Scientist: The starting design is a nanobody against a poly(ADP-ribose) polymerase from the fish group Clupeocephala, possibly just one domain of it.

The target is: YQTEYCLGNTAARCSRYLKSYIMYHGTTLQNAIRIMNEGFSPSYDGMLGPGVYVTRSFEKASHYPVNSNGERLAVLKLVVRVGRVKRINYQDHPLQKTWYRYGYDTAWVPPNCGMVNSGLEENCVYDPRRITVLDVIPNNRFW

The nanobody is: EVQLVESGGGVVQPGGSLRLSCVASRISYRILTAAWYRQTPGNQRDWLATIFESDLTFYADSVKGRFTVSRDNAKNTVYLQMNSLRPEDTALYYCRDPRYDYWGQGTLVTVSS

Modelled complex:
């Protein structure tokens, strides 16, 4: 994010941001079809708890899913209405899996904060209705 | 402000075909990703088809094989070709740009004897 939760400001001031960001989600082409018909299904067992896991890093998204069994892959290009963002910048943060209970709409792991081996950012969006698919990009790693 | 403008609706007999068009109200606005929806009175808008900037197309099961979405970049126009039309296809048809959530006002399609 350009100004992570308005650095030096309260979360309440950042909660009025109706900002949308281009983000990416790696998946199979078959699952992209299901998403177009039914919407995103939240993950319930991820590092940041329940939600849809998305990133501003195309590179990171292009490595998912990790277990495709030779299926054709795609990266979804998304617009995400992030709402109130909670920065989670270290392992075992008190809100790491509970941020959505405290009025946050998105949890964000910044790049290179020691939580992710790749050093690439991660976001978890609690409500899938904040996410709209703008493009389906073939992932040429498996095409 | 940009509005999308649908056209090509009309009255057609069952089994007939129509081609709907969608353009932007401003010549400078490029339509990249576009989706088609339809709505009958008293119901929510139903998604029908999407064409992405990558040219991939996706269809709802109810229209797959009968409807085709396409884009002509030279004309900056998105089309919905509707074949084998049925009376239940009677609806108001909308074009949407999901990035900015732009919608048109719709074009009416009536399938009747």
């Amino acid at each position: 994010y350009q100004t992570e939760y308005c650095l030096g400001n309260t979360a309440a001031r950042c909660s009025r941001y109706l900002k949308s960001y281009i983000m990416y989600h790696g998946t199979t082409l078959q699952n992209a079809i299901r998403i177009m018909n039914e919407g995103f299904s939240p993950s319930y067992d991820g590092m940041l708890g329940p939600g849809v896991y998305v990133t501003r890093s195309f590179e990171k998204a292009s490595h998912y899913p990790v277990n495709s069994n030779g299926e054709r892959l795609a990266v979804l290009k998304l617009v995400v209405r992030v709402g109130r963002v909670k920065r989670i910048n270290y392992q075992d943060h008190p809100l790491q899996k509970t941020w959505y209970r405290y009025g946050y709409d998105t949890a964000w792991v910044p790049p290179n904060c020691g939580m992710v081996n790749s050093g690439l950012e991660e976001n978890c969006v609690y409500d899938p209705r904040r996410i709209t698919v703008l493009d389906v990009i073939p992932n040429n790693r498996f095409w | 402000e940009v509005q999308l403008v649908e056209s090509g609706g009309g009255v057609v007999q069952p089994g007939g075909s129509l081609r709907l068009s969608c353009v932007a109200s401003r010549i400078s606005y490029r339509i990249l990703t576009a989706a088609w929806y339809r709505q009958t009175p008293g119901n929510q808008r139903d998604w029908l088809a999407t064409i992405f900037e990558s040219d991939l197309t996706f269809y709802a099961d109810s229209v797959k094989g009968r409807f085709t979405v396409s884009r002509d970049n030279a004309k900056n126009t998105v089309y919905l070709q509707m074949n084998s039309l049925r009376p239940e296809d009677t609806a108001l048809y909308y074009c949407r740009d999901p990035r900015y959530d732009y919608w048109g006002q719709g074009t009416l399609v009536t399938v009747s004897s």

How does it sit?

Colleague: It lies against a target strand around L134 and D135 and a helix carrying M36 and N37. Numbering is sequential along each chain, with no antibody scheme. The binder's T33 in CDR1 and P98 and R99 in CDR3 gather around target L134. Its CDR2, including F52, S54, L56 and F58, spans strand and helix, and framework W47 leans on the helix. These structures and all the effects on binding are computed, not measured, and may be mistaken.

Scientist: The first trial is S54A. What does that serine do, and what happens without it?

Colleague: It hydrogen-bonds to target D135 through its backbone and side chain, and also to the backbone of V136. The change is a predicted loss. No reliable pose emerges, plausibly because alanine lacks the hydroxyl that ties CDR2 to the strand.

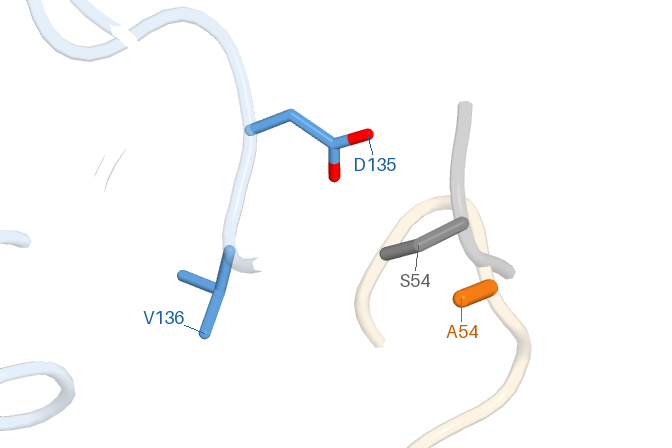
S54A beside target D135 and V136, with the old side chain gray, the new one orange and target residues blue. The close-ups each come from a single predicted structure, whose polar contacts are dashed; the discussion ignores those that don't recur across predictions.

Scientist: F58 rests against target I33, M36 and V136. What about F58Y?

Colleague: It is inferior by the score, and its placement is uncertain. The added hydroxyl may sit poorly among those nonpolar side chains.

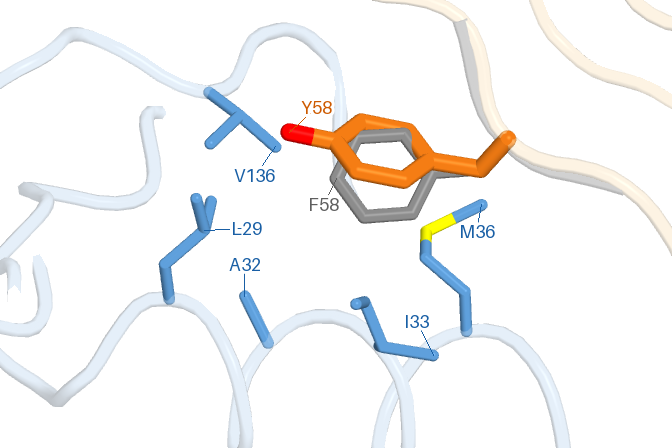
F58Y laid onto the earlier pose, near target I33, M36 and V136.

Scientist: F58R/P98A replaces that same phenylalanine along with the proline lying against target L134. How does it fare?

Colleague: This is a predicted gain, and it becomes the working design. The binder shifts, with R58 touching target M36 and hydrogen-bonding to N37, while A98 only grazes V79, T132 and L134. Binder W47 leaves target N37, and binder S54 and L56 lose their contacts with V136. Arginine may suit the helix by offering a hydrocarbon stem to methionine and a polar tip to asparagine, but neither change can be credited alone.

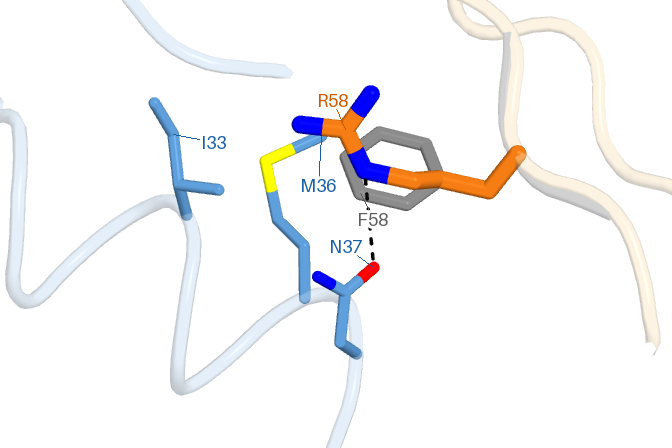
F58R with the old binder laid onto the new pose, beside target I33, M36 and N37.

Scientist: L56 now just brushes target M36. What does L56I do?

Colleague: The variant is inferior to the working design by the score. Isoleucine lightly touches M36 and V136, and such marginal contacts do not explain the loss.

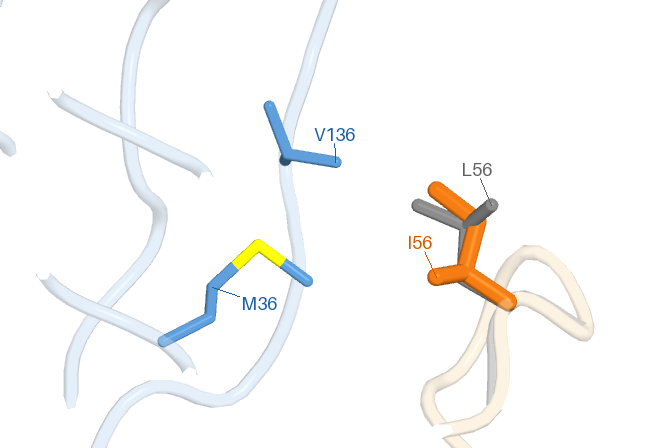
L56I beside target M36 and V136.

Scientist: S54 still hydrogen-bonds to target D135. How about S54K, placing a positive charge near that aspartate?

Colleague: That brings a large predicted loss, with no dependable pose. Lysine is probably too long to reproduce serine's close hydrogen bonding, whatever the attraction between charges.

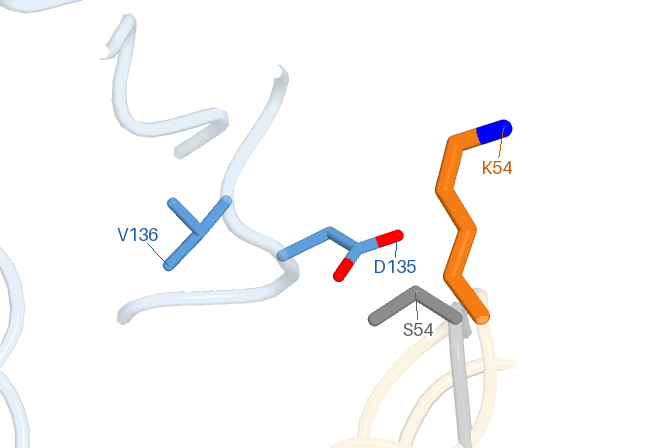
S54K laid onto the earlier pose, with target D135 and V136.

Scientist: And R58I, replacing the arginine that meets target M36 and N37?

Colleague: It is far inferior by the score, and the binder cannot be placed with confidence. Isoleucine's side chain cannot hydrogen-bond to N37, which suggests that arginine's reach and polar tip matter here.

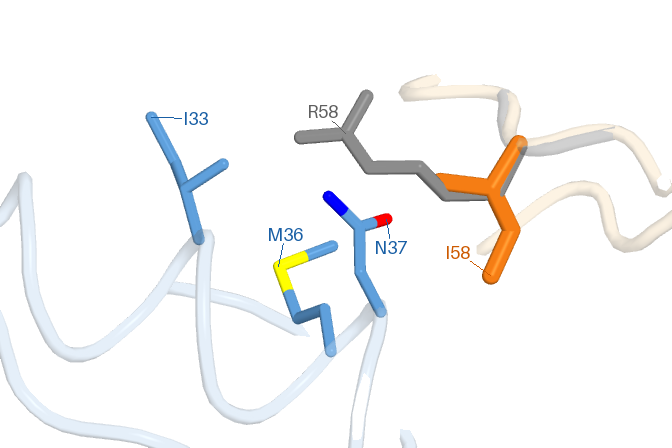
R58I superimposed on the earlier pose, near target I33, M36 and N37.

Scientist: F52 nestles among target M36, V133, L134 and D135. What comes of F52W/S54T, which also changes the serine bonded to D135?

Colleague: A large predicted loss follows, without a trustworthy pose. Tryptophan enlarges the ring and threonine adds a methyl beside the hydroxyl. Either might crowd the strand, and this trial cannot separate them.

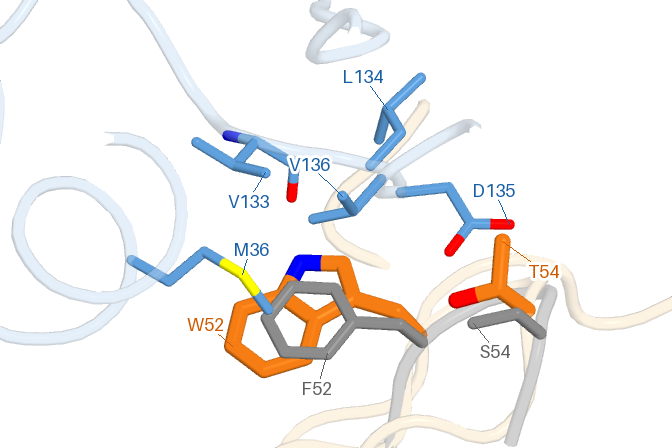
F52W/S54T laid onto the earlier pose, with target M36 and V133 through V136.

Scientist: T33 touches target L134 and hydrogen-bonds to its backbone. What does T33Q give?

Colleague: By the score it is far inferior, and no clear pose is found. Glutamine can form hydrogen bonds too, but its polar group probably reaches too far for a backbone this close.

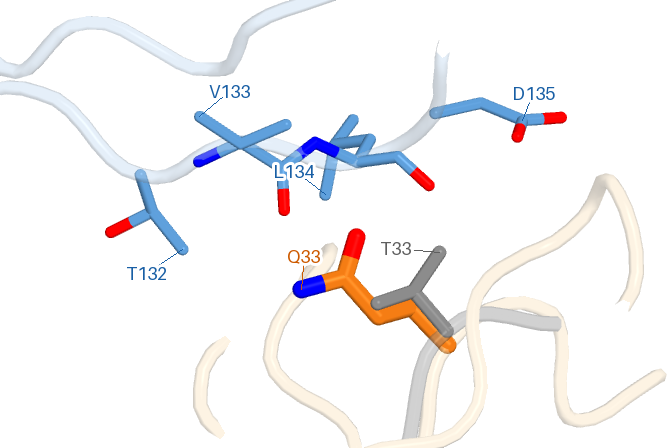
T33Q laid onto the earlier pose, along target T132 through D135.

Scientist: What about F52W alone, between target M36 and the strand, with S54 kept?

Colleague: The predicted loss is large, and the placement is unreliable. Tryptophan is therefore enough to set this design back, perhaps because its double ring fits the space poorly. The effect of S54T alone remains unknown.

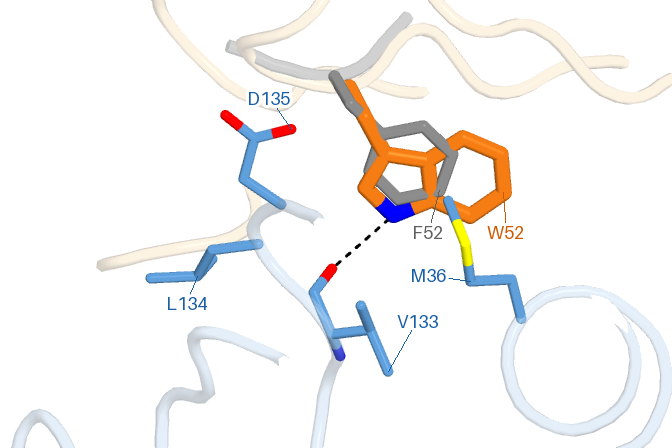
F52W among target M36, V133, L134 and D135.

Scientist: A98 makes only glancing contact with target V79, T132 and L134. How does A98L compare?

Colleague: It is far superior by the score and joins F58R in the working design. The pose shifts, and L98 settles against target T132. Leucine probably fills space that alanine leaves open, and threonine's methyl group offers it some nonpolar surface. The repositioning may contribute too.

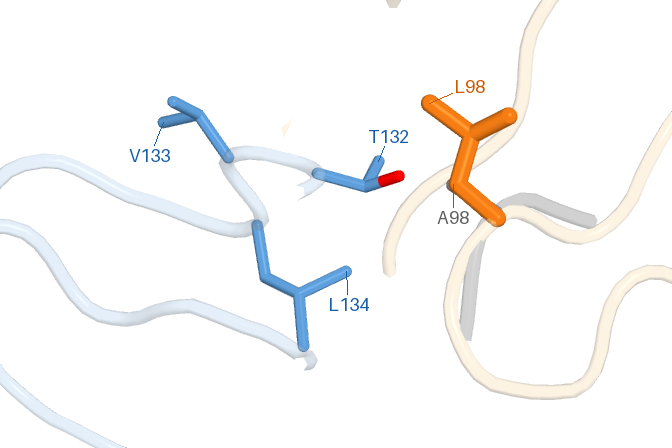
A98L beside target T132, V133 and L134.

Scientist: With that leucine against target T132, what happens with L98Q?

Colleague: There is a large predicted loss. Glutamine still touches T132 and even adds a hydrogen bond to the backbone of V133. That bond may not repay the cost of taking a polar amide out of water and giving up leucine's nonpolar surface.

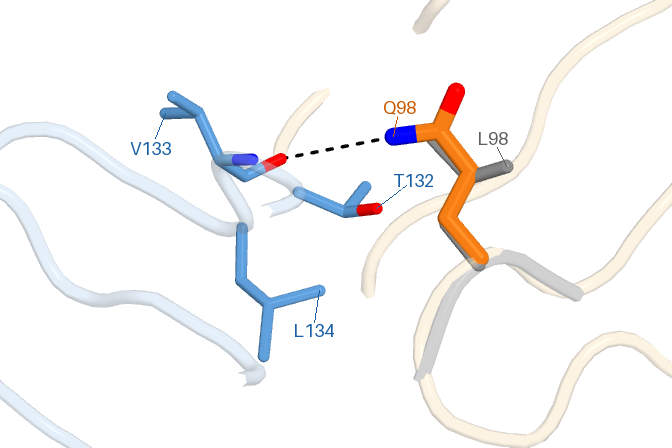
L98Q beside target T132, V133 and L134.

Scientist: T33V/S54G changes the residues that hydrogen-bond to the target's L134 backbone and to D135. What is the result?

Colleague: The pair is far inferior by the score and yields no convincing pose. Valine keeps threonine's shape without its hydroxyl, while glycine removes serine's side chain and loosens the loop. Lost hydrogen bonds are a likely cause, though each change's share is unknown.

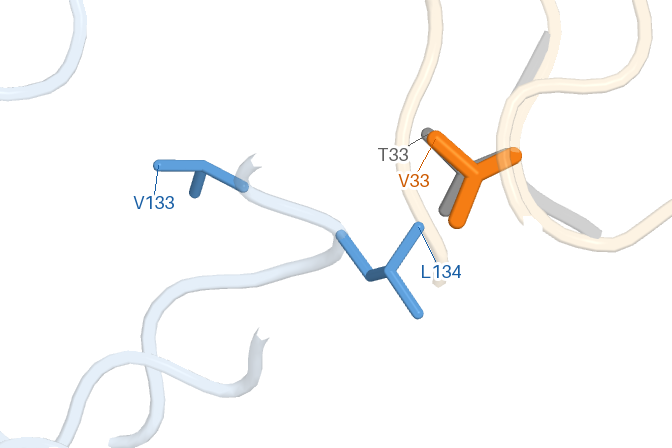
T33V laid onto the earlier pose, beside target V133 and L134.

Scientist: How does F52W/L98Y do? The phenylalanine contacts target M36 and V133 through D135, and the leucine contacts T132.

Colleague: It comes out as a predicted loss. W52 keeps M36, V133 and L134 and hydrogen-bonds to the V133 backbone, but leaves D135. Y98 stays against T132. Elsewhere, binder R58 gains a bond to the backbone of target N37 but stops resting on M36, and binder E53 no longer lies against target K77. The larger rings may unsettle their neighbours, although their effects cannot be told apart.

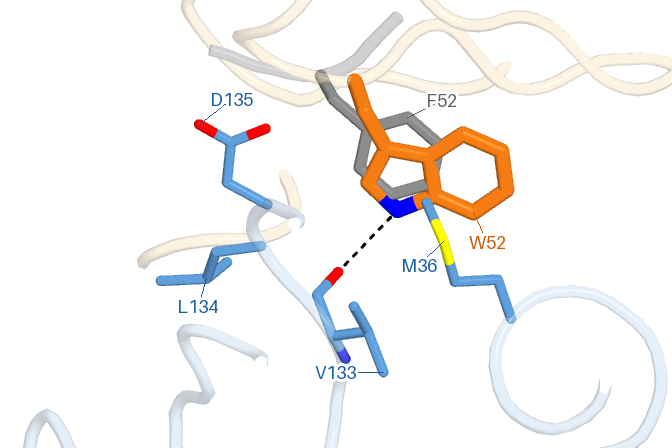
F52W with target M36, V133, L134 and D135.

Scientist: And F52Y, at that same spot between target M36 and the strand?

Colleague: Tyrosine is superior by the score, so the working design takes it on. It contacts the same target residues as phenylalanine, and binder L56 now rests on M36. Keeping a single six-membered ring probably preserves the fit. No hydrogen bond appears for the hydroxyl, so the contacts explain the gain only in part.

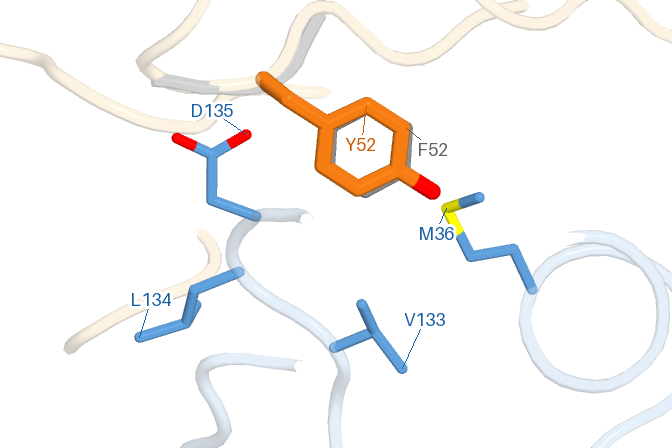
F52Y among target M36, V133, L134 and D135.

Scientist: What does L98R do to the contact between leucine and target T132?

Colleague: The change produces a large predicted loss. Arginine still reaches T132, but the binder moves. As with glutamine, a polar side chain seems a poor substitute for leucine, and this one also brings a charge with no evident partner.

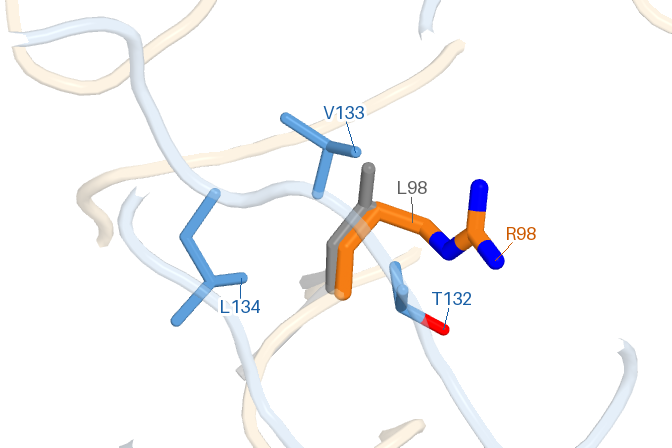
L98R beside target T132, V133 and L134.

Scientist: Now that L56 rests on target M36, how does L56I fare?

Colleague: It is about level by the score, and the working design keeps leucine. Isoleucine only skims M36 and V136, as it does in the earlier trial. It offers no advantage in either setting, and the contacts do not show why the outcomes differ.

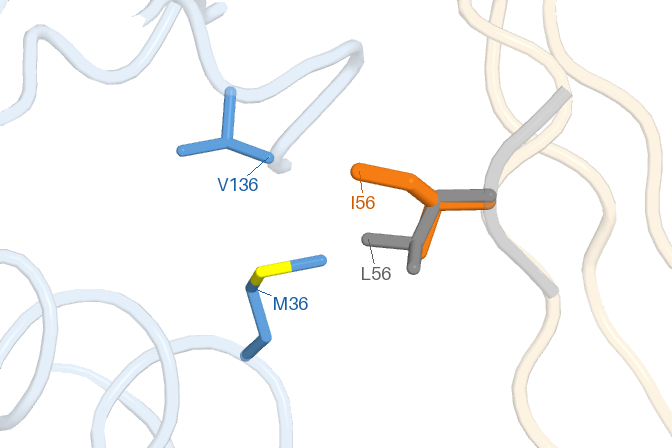
L56I near target M36 and V136.

Scientist: Y52 spans target M36 and the strand, while R58 touches M36 and hydrogen-bonds to its backbone and to N37. What about Y52H/R58G?

Colleague: That variant is far inferior by the score, with no credible pose. Histidine offers a smaller, more polar ring, and glycine removes the side chain that reaches the helix. Either or both could account for the loss.

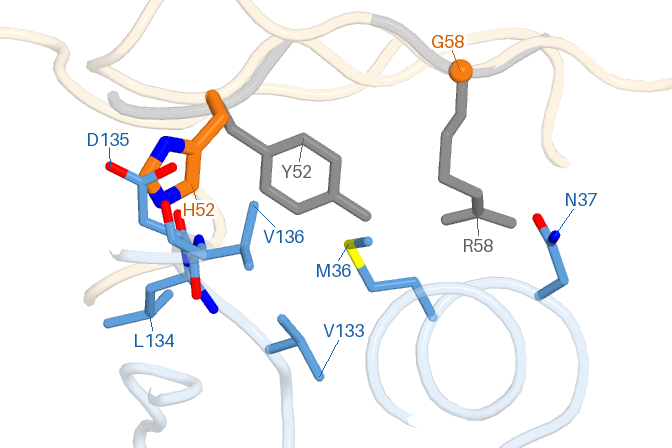
Y52H/R58G laid onto the earlier pose, with target M36, N37 and V133 through V136.

Scientist: Which design is best overall?

Colleague: The one carrying F52Y/F58R/P98L. It is far superior to the start by the score, and its interface is predicted with confidence.

Its sequence is: EVQLVESGGGVVQPGGSLRLSCVASRISYRILTAAWYRQTPGNQRDWLATIYESDLTRYADSVKGRFTVSRDNAKNTVYLQMNSLRPEDTALYYCRDLRYDYWGQGTLVTVSS

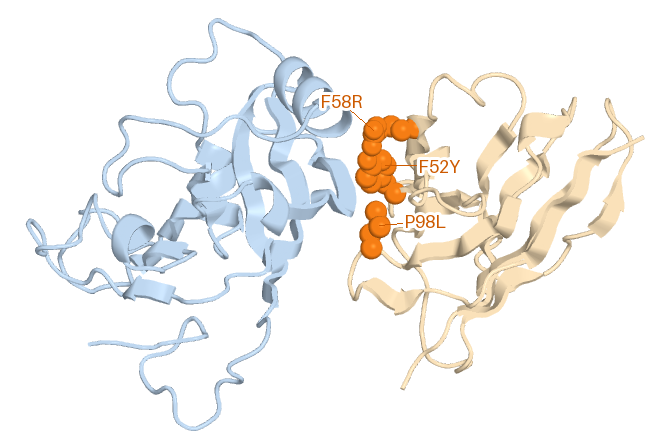
The whole final complex, with the target pale blue, the binder pale orange and side chains that differ from the start as orange spheres.

Scientist: What does this target want from a binder?

Colleague: The predictions favor holding the target's strand and helix together. Along the strand, they favor short hydroxyl side chains, with binder T33 bonding to the L134 backbone and binder S54 to D135. Binder position 52 bridges the strand and target M36 with a six-membered aromatic ring, preferably tyrosine. At 58 they favor arginine, long and polar-tipped, against target M36 and N37, and at 98 nonpolar leucine against target T132. Around these, binder L56 rests on M36, binder R99 lies against I22 and L134, and binder E53 forms a salt bridge with K77, although it stays near the like charge of D135.

They disfavor removing the hydroxyls or lengthening the side chains at 33 and 54, tryptophan at 52, isoleucine or tyrosine at 58, and glutamine or arginine at 98. An extra hydrogen bond or a complementary charge does not by itself bring a predicted gain, since the side chain's size and polarity also have to suit the spot.